# Refining a helical minibinder against ribonuclease VapC

The starting design was a 90-residue helical minibinder modelled against the bacterial ribonuclease VapC.

Target sequence: MILVDTSVWVDHLRSGDSKLAAMLAEGLVLIHPLVIEELACGNILRRVELLDLLRALPKAPAASHEEALEFIAAERLYGSGLGAVDVHLMASARLGHAKIWSRDKALHRAAKRLNLHLPPQQLPH

Starting binder: SDAAFDLLRLLSPALVRNLGKNRQKLIGLMLDIIRRFGDDDDDDDDEREKETAFLRDYHDALRRELAKVGAEEGIREITEAYREFRRRRQ

In silico complex, binder last:
């Protein structure tokens, strides 16, 4: 299962993405509630329909506030250019035994260090 | 834009493939979308064409999966709503 970061959804909404399309068709995509929240803050067309369908995707397990703080300390994620959403995505990916797909450099780099990144050779097609 | 409809057209078949616990939610979402598109006073023929294509894909995929599980009432509900939507667009 692949936890798809906000940056990838945004890129698809701007220009399309055949890799995201293939992953959706294969049932490989997990959604995160915080990714939905970040998308909802954007200026998206057909907002009601898109958010409703995104909320119906399989969800990654949520980390608690305390689990996220423990994760930051244990994995030394502080001072790395990561936001709270990035931390929660990585924690949820670990809890759910999923990989993260992101175009954000800081998130990809941190995920790679923790072996939570989606390597290019594992992308569909 | 076109990208929003492209994503809608990817999401709906993908979701209905795993109908399971989401059956009533996916039926309800399709019916709600039909109502919103039917109430839209948009004069743009290109936009109406994209809306129709999205709802066709969603309806066809959902009907197919409902038939596999014998959900006859759900089939009747979405079929009637989709027929009325198409009638109004002609």
């Amino acid at each position: 299962m692949i936890l798809v970061d906000t940056s990838v959804w945004v890129d698809h909404l701007r220009s399309g993405d055949s890799k995201l399309a293939a992953m959706l068709a294969e049932g490989l995509v997990l959604i995160h509630p915080l990714v939905i929240e970040e998308l909802a803050c954007g200026n998206i067309l057909r907002r009601v329909e898109l958010l409703d369908l995104l909320r119906a995707l399989p969800k990654a397990p949520a980390a608690s506030h305390e689990e996220a703080l423990e994760f930051i300390a244990a994995e030394r994620l502080y001072g790395s250019g990561l936001g709270a959403v990035d931390v929660h995505l990585m924690a949820s990916a670990r809890l759910g035994h999923a990989k993260i797909w992101s175009r954000d450099k800081a998130l990809h780099r941190a995920a790679k260090r923790l072996n939570l990144h989606l390597p290019p050779q594992q992308l569909p097609h | 834009s076109d990208a929003a409809f492209d994503l809608l057209r990817l999401l709906s078949p993908a979701l209905v493939r795993n109908l399971g616990k989401n059956r009533q939610k996916l039926i309800g979402l399709m019916l709600d979308i039909i109502r919103r598109f039917g109430d839209d006073d948009d004069d743009d023929d290109d936009e109406r064409e994209k809306e129709t294509a999205f709802l066709r894909d969603y309806h066809d995929a959902l009907r197919r999966e409902l038939a596999k599980v014998g959900a006859e009432e759900g089939i009747r509900e979405i079929t009637e709503a989709y027929r009325e939507f198409r009638r109004r667009r002609q």

All structures and effects described here were computed, not measured by experiment.

The binder's first helix laid Leu7, Leu8, Leu11 and Leu15 along a largely hydrophobic target surface that included Trp9, Leu13, Leu24, Leu50, Leu53 and Leu57. Its second helix ran past the target's Glu49 and Asp52, while its third formed salt bridges with target Arg46. Each variant was built on, and compared with, the best design so far, called the working design.

## The second helix and its neighbours

Leu29→Ile changed a second-helix residue that rested against target Asp52. The variant was predicted to leave the binder better able to bind, and it became the working design. Ile29 touched both Asp52 and Leu53 of the target, and binder Tyr58 also reached that leucine. Moving the side chain's branch closer to the backbone may have improved the hydrophobic fit.

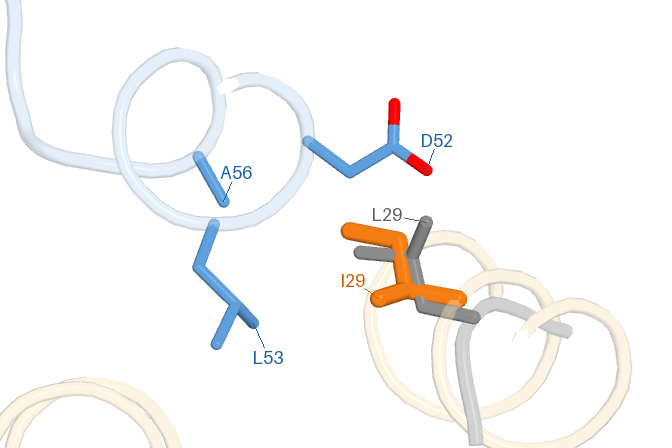
Leu29→Ile, with the old side chain gray, the new one orange, and target Asp52, Leu53 and Ala56 blue. Throughout, dashed lines are the polar contacts of just the one model drawn; the text follows the consensus of the predictions, so the two can differ.

Phe37→Asn replaced a ring that lay against target Glu49. As a result, predicted affinity fell sharply, and Phe37 stayed. The complex could not be modelled reliably, so it is only an inference that a small polar amide failed to replace the ring's broad packing surface.

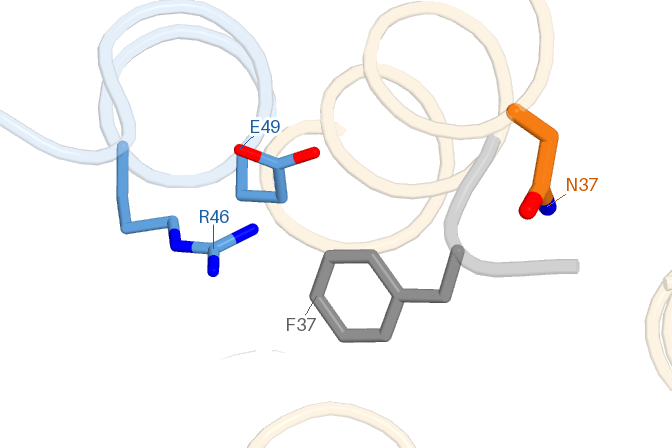
Phe37→Asn superimposed on the earlier pose, with target Arg46 and Glu49.

Ala14→Val + Arg36→Pro altered an alanine that grazed target Leu24 and an arginine that touched target Val48 and formed salt bridges with Glu49 and Asp52. Binding was expected to drop far below that of the working design. No dependable pose emerged. Proline, lacking a backbone hydrogen-bond donor, may have disrupted the second helix, although the valine could also have contributed.

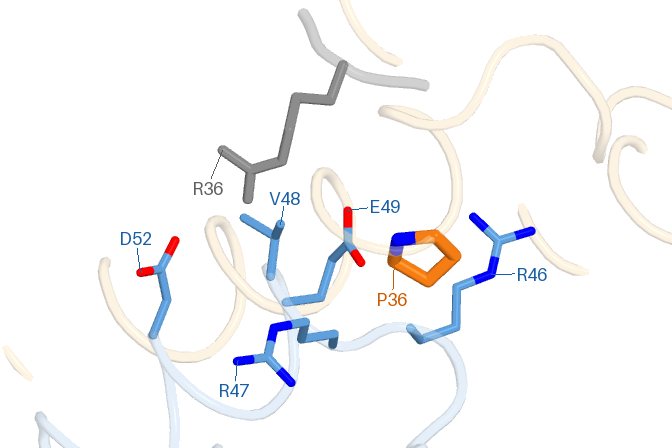
Arg36→Pro superimposed on the earlier pose, near target Val48, Glu49 and Asp52.

Leu10→Arg + Ile33→Ala changed residues that touched target Ala21 and Glu49, respectively. The pair was predicted to leave the binder much less able to bind. The binder adopted a different pose in which neither new residue made a lasting contact. Losing hydrophobic support on two helices at once may have unseated it.

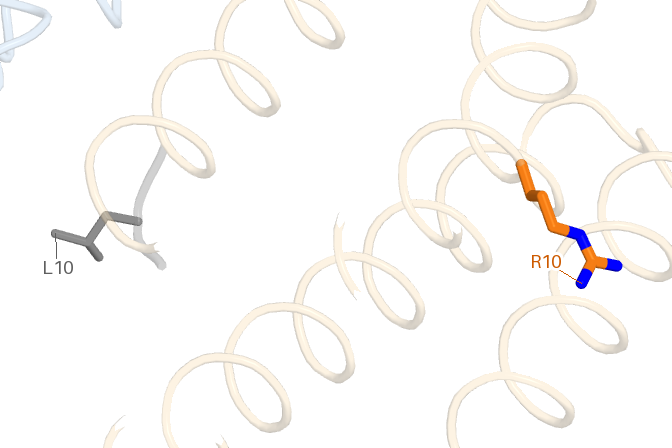
Leu10→Arg, with the old binder overlaid on the new pose and no target residue close enough to draw.

## The amino-terminal end and first helix

Asp2→Glu + Leu15→Ala + Ile29→Leu combined a loop position that had no steady contact with two packing positions. Leu15 had touched target Leu53, Ala56 and Leu57, and Ile29 had touched target Asp52 and Leu53. With these mutations, computed affinity decreased greatly. In the altered pose, Glu2 formed a salt bridge with target Arg46, but Ala15 and Leu29 held no contacts. The new charge pair apparently could not make up for the lost packing.

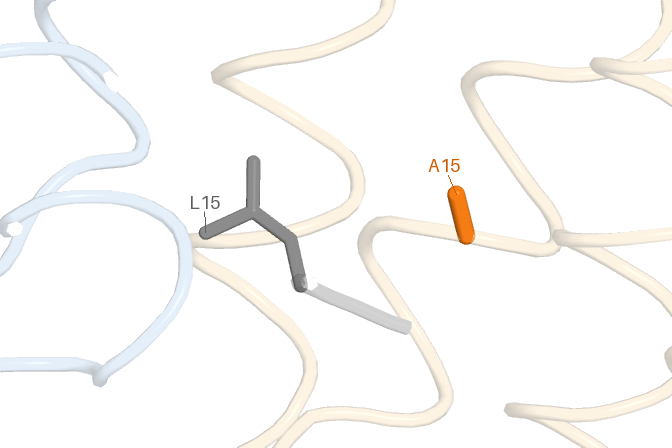
Leu15→Ala, with the old binder overlaid on the new pose and no target residue within drawing range.

Ala3→Ser + Glu51→Asp changed an alanine beside target Leu13 and a glutamate that both lay against and paired with target Arg46. Binding was expected to decrease steeply relative to the working design. Ser3 kept its contact, and the shorter Asp51 kept the salt bridge but lost the packing. Elsewhere, binder Lys25 lost contacts, including a hydrogen bond to the backbone of target Arg55, while binder Leu19 and Phe37 gained some. These shifts did not clearly explain so large a loss.

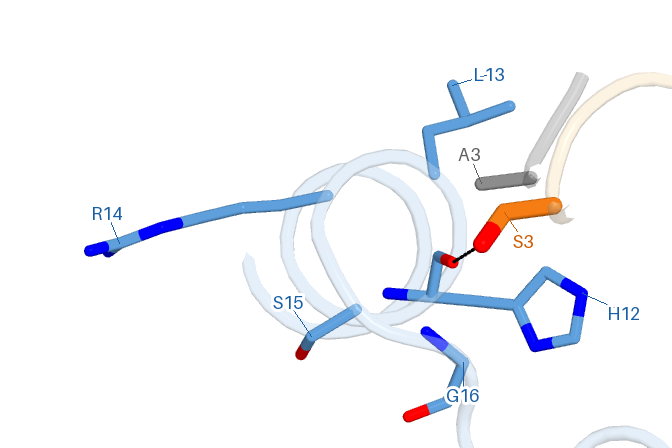
Ala3→Ser beside the target stretch from His12 to Gly16.

In Ala3→Pro + Leu10→Ala + Pro13→Val, the first two positions had touched target Leu13 and Ala21, respectively, and the third had no steady partner. The variant was predicted to bind better and became the working design. Pro3 touched target Leu13 and Gly16 and made a backbone hydrogen bond to His12, while Ala10 still reached target Ala21. Proline generally suits a helix's first turn and strains its later turns, so both proline changes could have helped, but no mutation was tested alone.

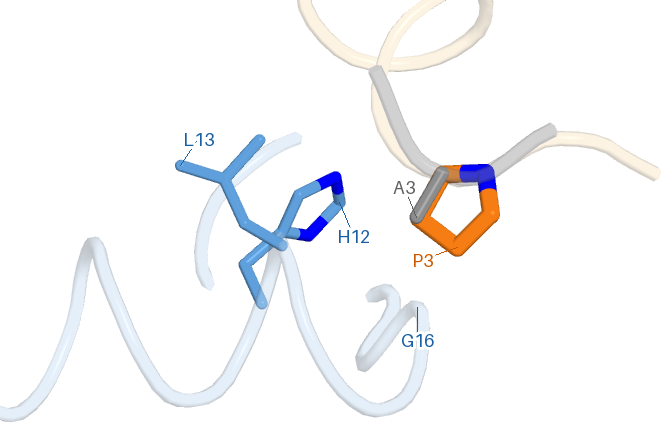
Ala3→Pro with target His12, Leu13 and Gly16.

Asp6→Gln + Leu8→Met + Arg17→Val came next. Asp6 had grazed target His12, Leu8 had sat among target Arg46, Glu49, Leu50 and Leu53, and Arg17 had hydrogen-bonded to the backbone of target Ala25. Predicted affinity roughly held, and the mutations were not kept. Met8 retained the leucine's partners, plausibly because it is similarly sized and hydrophobic. Gln6 remained marginal, and Val17 lost the hydrogen bond, which therefore seemed dispensable in this combination.

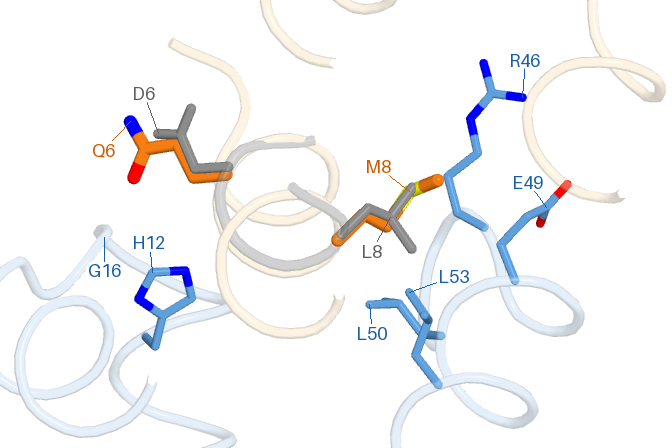
Leu8→Met and Asp6→Gln with target His12, Gly16, Arg46, Glu49, Leu50 and Leu53.

Phe5→Trp + Leu8→Lys + Asn18→Tyr changed the same leucine, a ring resting on target Arg46 and a loop residue skimming target Gly27. Binding was expected to fall far short of the working design. The binder shifted, with Lys8 forming a salt bridge to target Glu49 and neither new ring finding a steady partner. A charge at position 8 may have been a poor exchange for packing against the target's leucines.

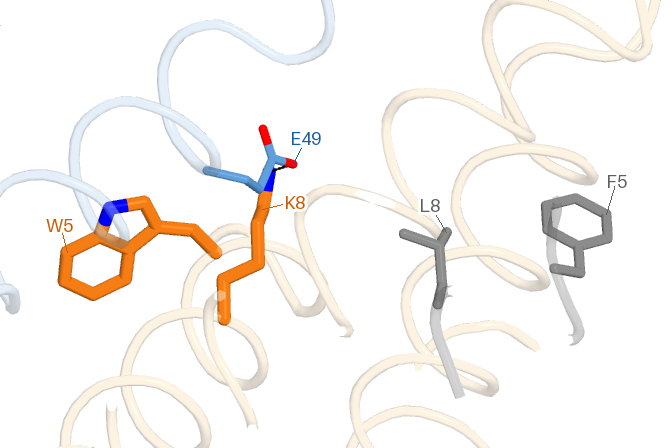
Leu8→Lys and Phe5→Trp with target Glu49, the old binder overlaid on the new pose.

## The outer helices and the rim near target Arg46

Thr52→Asn + Arg86→Glu changed residues in the third and fourth helices that had no stable contact with the target. The binder was predicted to remain about as able to bind, and the working design stood. Neither replacement engaged the target, which probably explains why even a charge reversal mattered little.

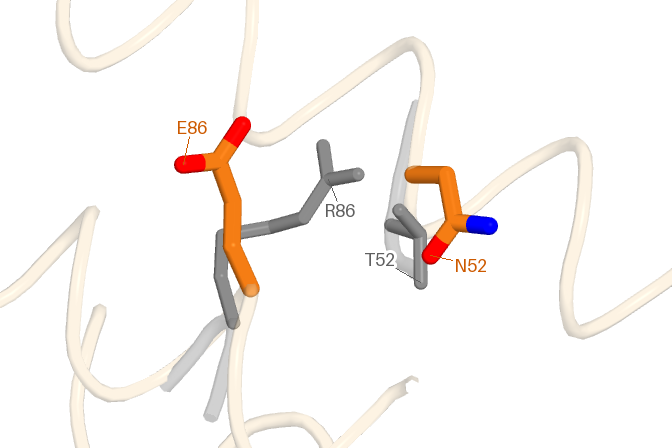
Thr52→Asn and Arg86→Glu, with no target residue near enough to show.

Leu8→Val + Arg17→His revisited the leucine between target Arg46, Glu49, Leu50 and Leu53, and the arginine bonded to target Ala25. Computed affinity stayed about level, and neither mutation was adopted. Val8 reached only the two target leucines, and His17 merely brushed Ala25. Binder Ala4 meanwhile settled against target Leu45 and Arg46, perhaps offsetting those losses.

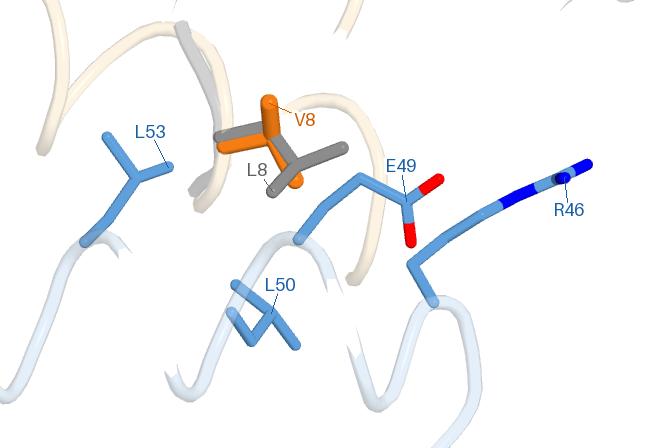
Leu8→Val with target Arg46, Glu49, Leu50 and Leu53.

Ala4→Ile + Lys25→Arg replaced an alanine that only just reached target Leu13, Leu45, Arg46 and Leu50, and a lysine that by then had no steady contact. Binding was expected to increase, and both mutations entered the working design. Ile4 packed against all those target residues, whereas Arg25 only grazed target Ala56, and binder Phe5 eased away from target Arg46. Filling a mostly hydrophobic hollow at position 4 was a plausible cause, though the two mutations were not separated.

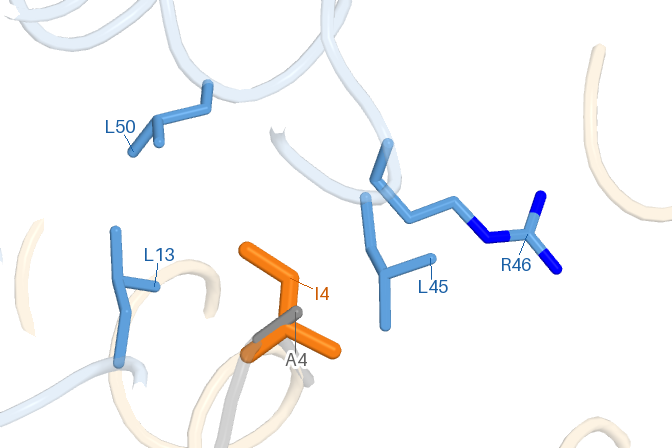
Ala4→Ile among target Leu13, Leu45, Arg46 and Leu50.

## The central leucines and their flanks

Leu7→Tyr + Arg17→Ile + Arg36→Tyr altered a leucine lodged among target Trp9, His12, Leu13 and Leu50, the arginine bonded to target Ala25, and the arginine lying along target Val48 and Glu49. The variant was predicted to be far less able to bind. It could not be placed with confidence. Tyrosine may have been too bulky at position 7, but any of the mutations could have contributed.

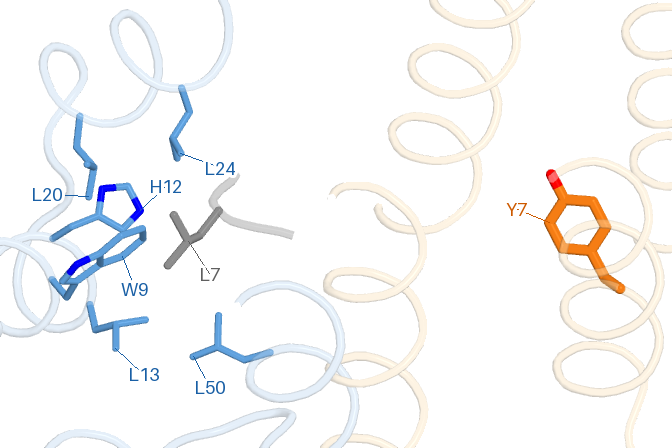
Leu7→Tyr superimposed on the earlier pose, near target Trp9, His12, Leu13 and Leu50.

Leu7→His + Phe37→Asp changed that same leucine and the ring that now rested on target Arg46. As a result, modelled affinity dropped steeply. His7 hydrogen-bonded to the backbone of target His12 and Leu13 but no longer reached Trp9 or Leu50. Asp37 made no steady contact, and binder Pro3 lost its hold on target His12 and Leu13. The new hydrogen bonds apparently did not repay the lost packing.

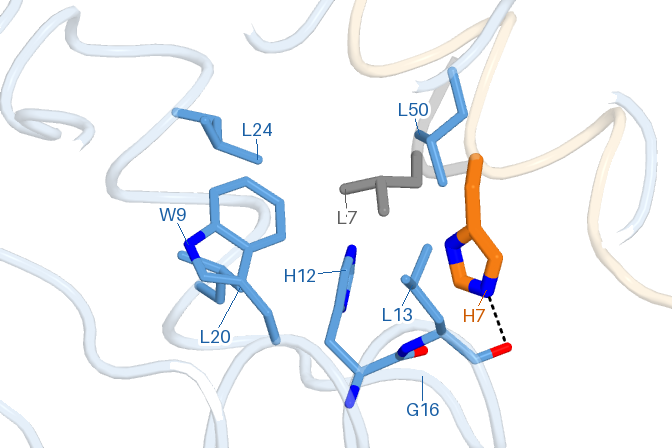
Leu7→His near target Trp9, His12, Leu13 and Leu50.

Arg17→Ala + Phe37→His replaced the binder's partners for the backbone of target Ala25 and for target Arg46, respectively. Binding was expected to decrease relative to the working design. Ala17 lost contact, while His37 still lay against the target arginine. Because other variants had lost the position 17 hydrogen bond at little cost, the smaller, more polar ring was a reasonable but unproven suspect.

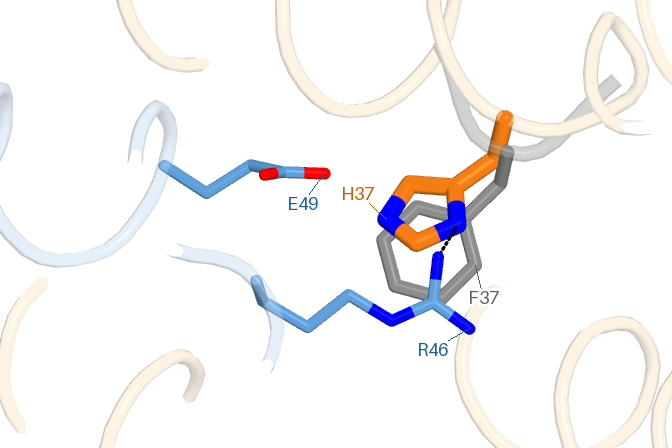
Phe37→His with target Arg46 and Glu49.

Leu8→Phe enlarged the residue between target Arg46, Glu49, Leu50 and Leu53. It was predicted to leave the binder less able to bind. Phe8 kept the same partners, but binder Ile4 lost contact with target Leu45 and Arg46. Methionine and valine had been tolerated here in combinations, so the rigid ring may have propped the helix away from the target.

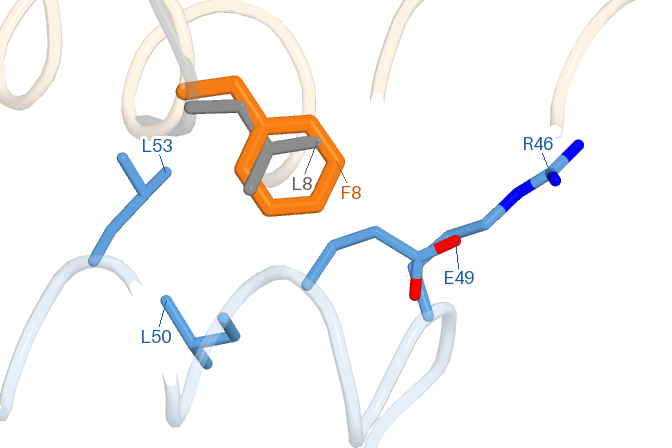
Leu8→Phe with target Arg46, Glu49, Leu50 and Leu53.

Leu11→Trp changed a residue surrounded by target Trp9, Leu24, Leu53, Leu54 and Leu57. With this single mutation, predicted affinity fell greatly. No trustworthy pose was found, probably because a pocket that fitted leucine had no room for the much larger indole ring.

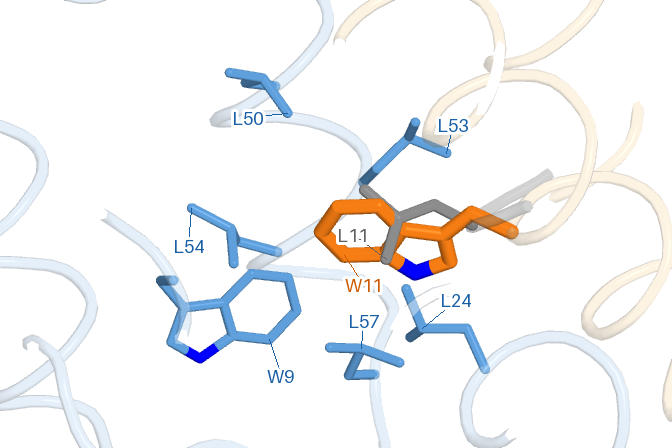
Leu11→Trp with target Trp9, Leu24, Leu50, Leu53, Leu54 and Leu57.

Ile4→Met + Phe5→Glu + Leu7→Val changed the isoleucine in the hollow by target Leu45, the ring skimming target Arg46, and the leucine that reached target Trp9 and Leu50. Binding was expected to decrease sharply against the working design. Met4 lost target Leu45, Glu5 found no steady partner, and Val7 touched only target His12 and Leu13. Binder Pro3 also lost its hydrogen bond. Like histidine, valine may have failed to fill the site at position 7, though its effect was not isolated.

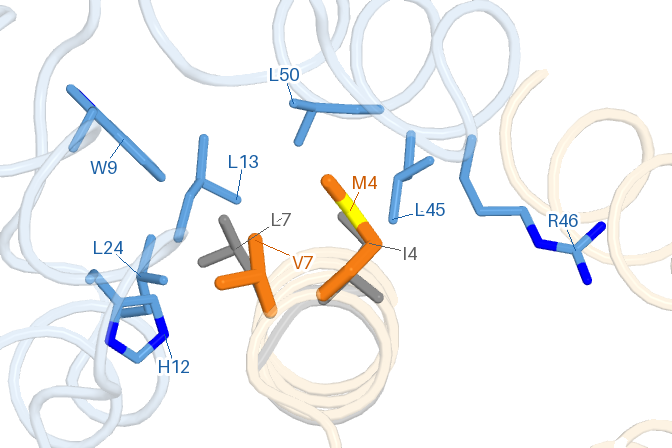
Leu7→Val and Ile4→Met near target Trp9, His12, Leu13, Leu45, Arg46 and Leu50.

## The whole interface

The best design carried Ala3→Pro + Ala4→Ile + Leu10→Ala + Pro13→Val + Lys25→Arg + Leu29→Ile. It was predicted to bind far better than the starting design, and its interface was modelled with confidence.

Final binder: SDPIFDLLRALSVALVRNLGKNRQRLIGIMLDIIRRFGDDDDDDDDEREKETAFLRDYHDALRRELAKVGAEEGIREITEAYREFRRRRQ

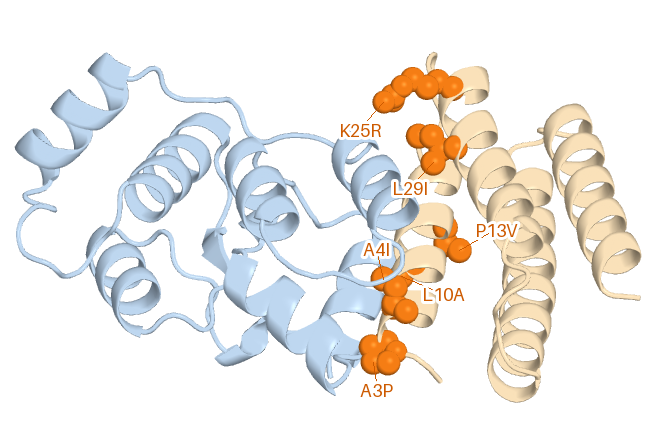
The final complex, with the target pale blue, the binder pale orange and the side chains that differ from the start as orange spheres.

The predictions favored a closely fitted aliphatic stripe on the binder's first helix: Ile4 by target Leu45, Leu7 and Leu11 against target Trp9 and the surrounding leucines, and Leu8 and Leu15 along the target helix bearing Leu53. Proline suited position 3 as part of a combination. On the second helix, they favored isoleucine at 29 and designs that retained Ile33, Arg36 and Phe37, with binder Glu51 pairing with target Arg46 from the third helix. Binder positions 17, 52 and 86 appeared more forgiving, and position 8 accepted methionine or valine.

The predictions argued against large aromatic residues at binder positions 8 and 11, and against a small polar residue at 37. With less certainty, because the mutations came in groups, they also disfavored replacing Leu7, trimming Leu15 or Ile33, placing a charge at 8 or 10, and putting proline at 36. New salt bridges and hydrogen bonds did not rescue predicted binding in the variants that gave up hydrophobic fit.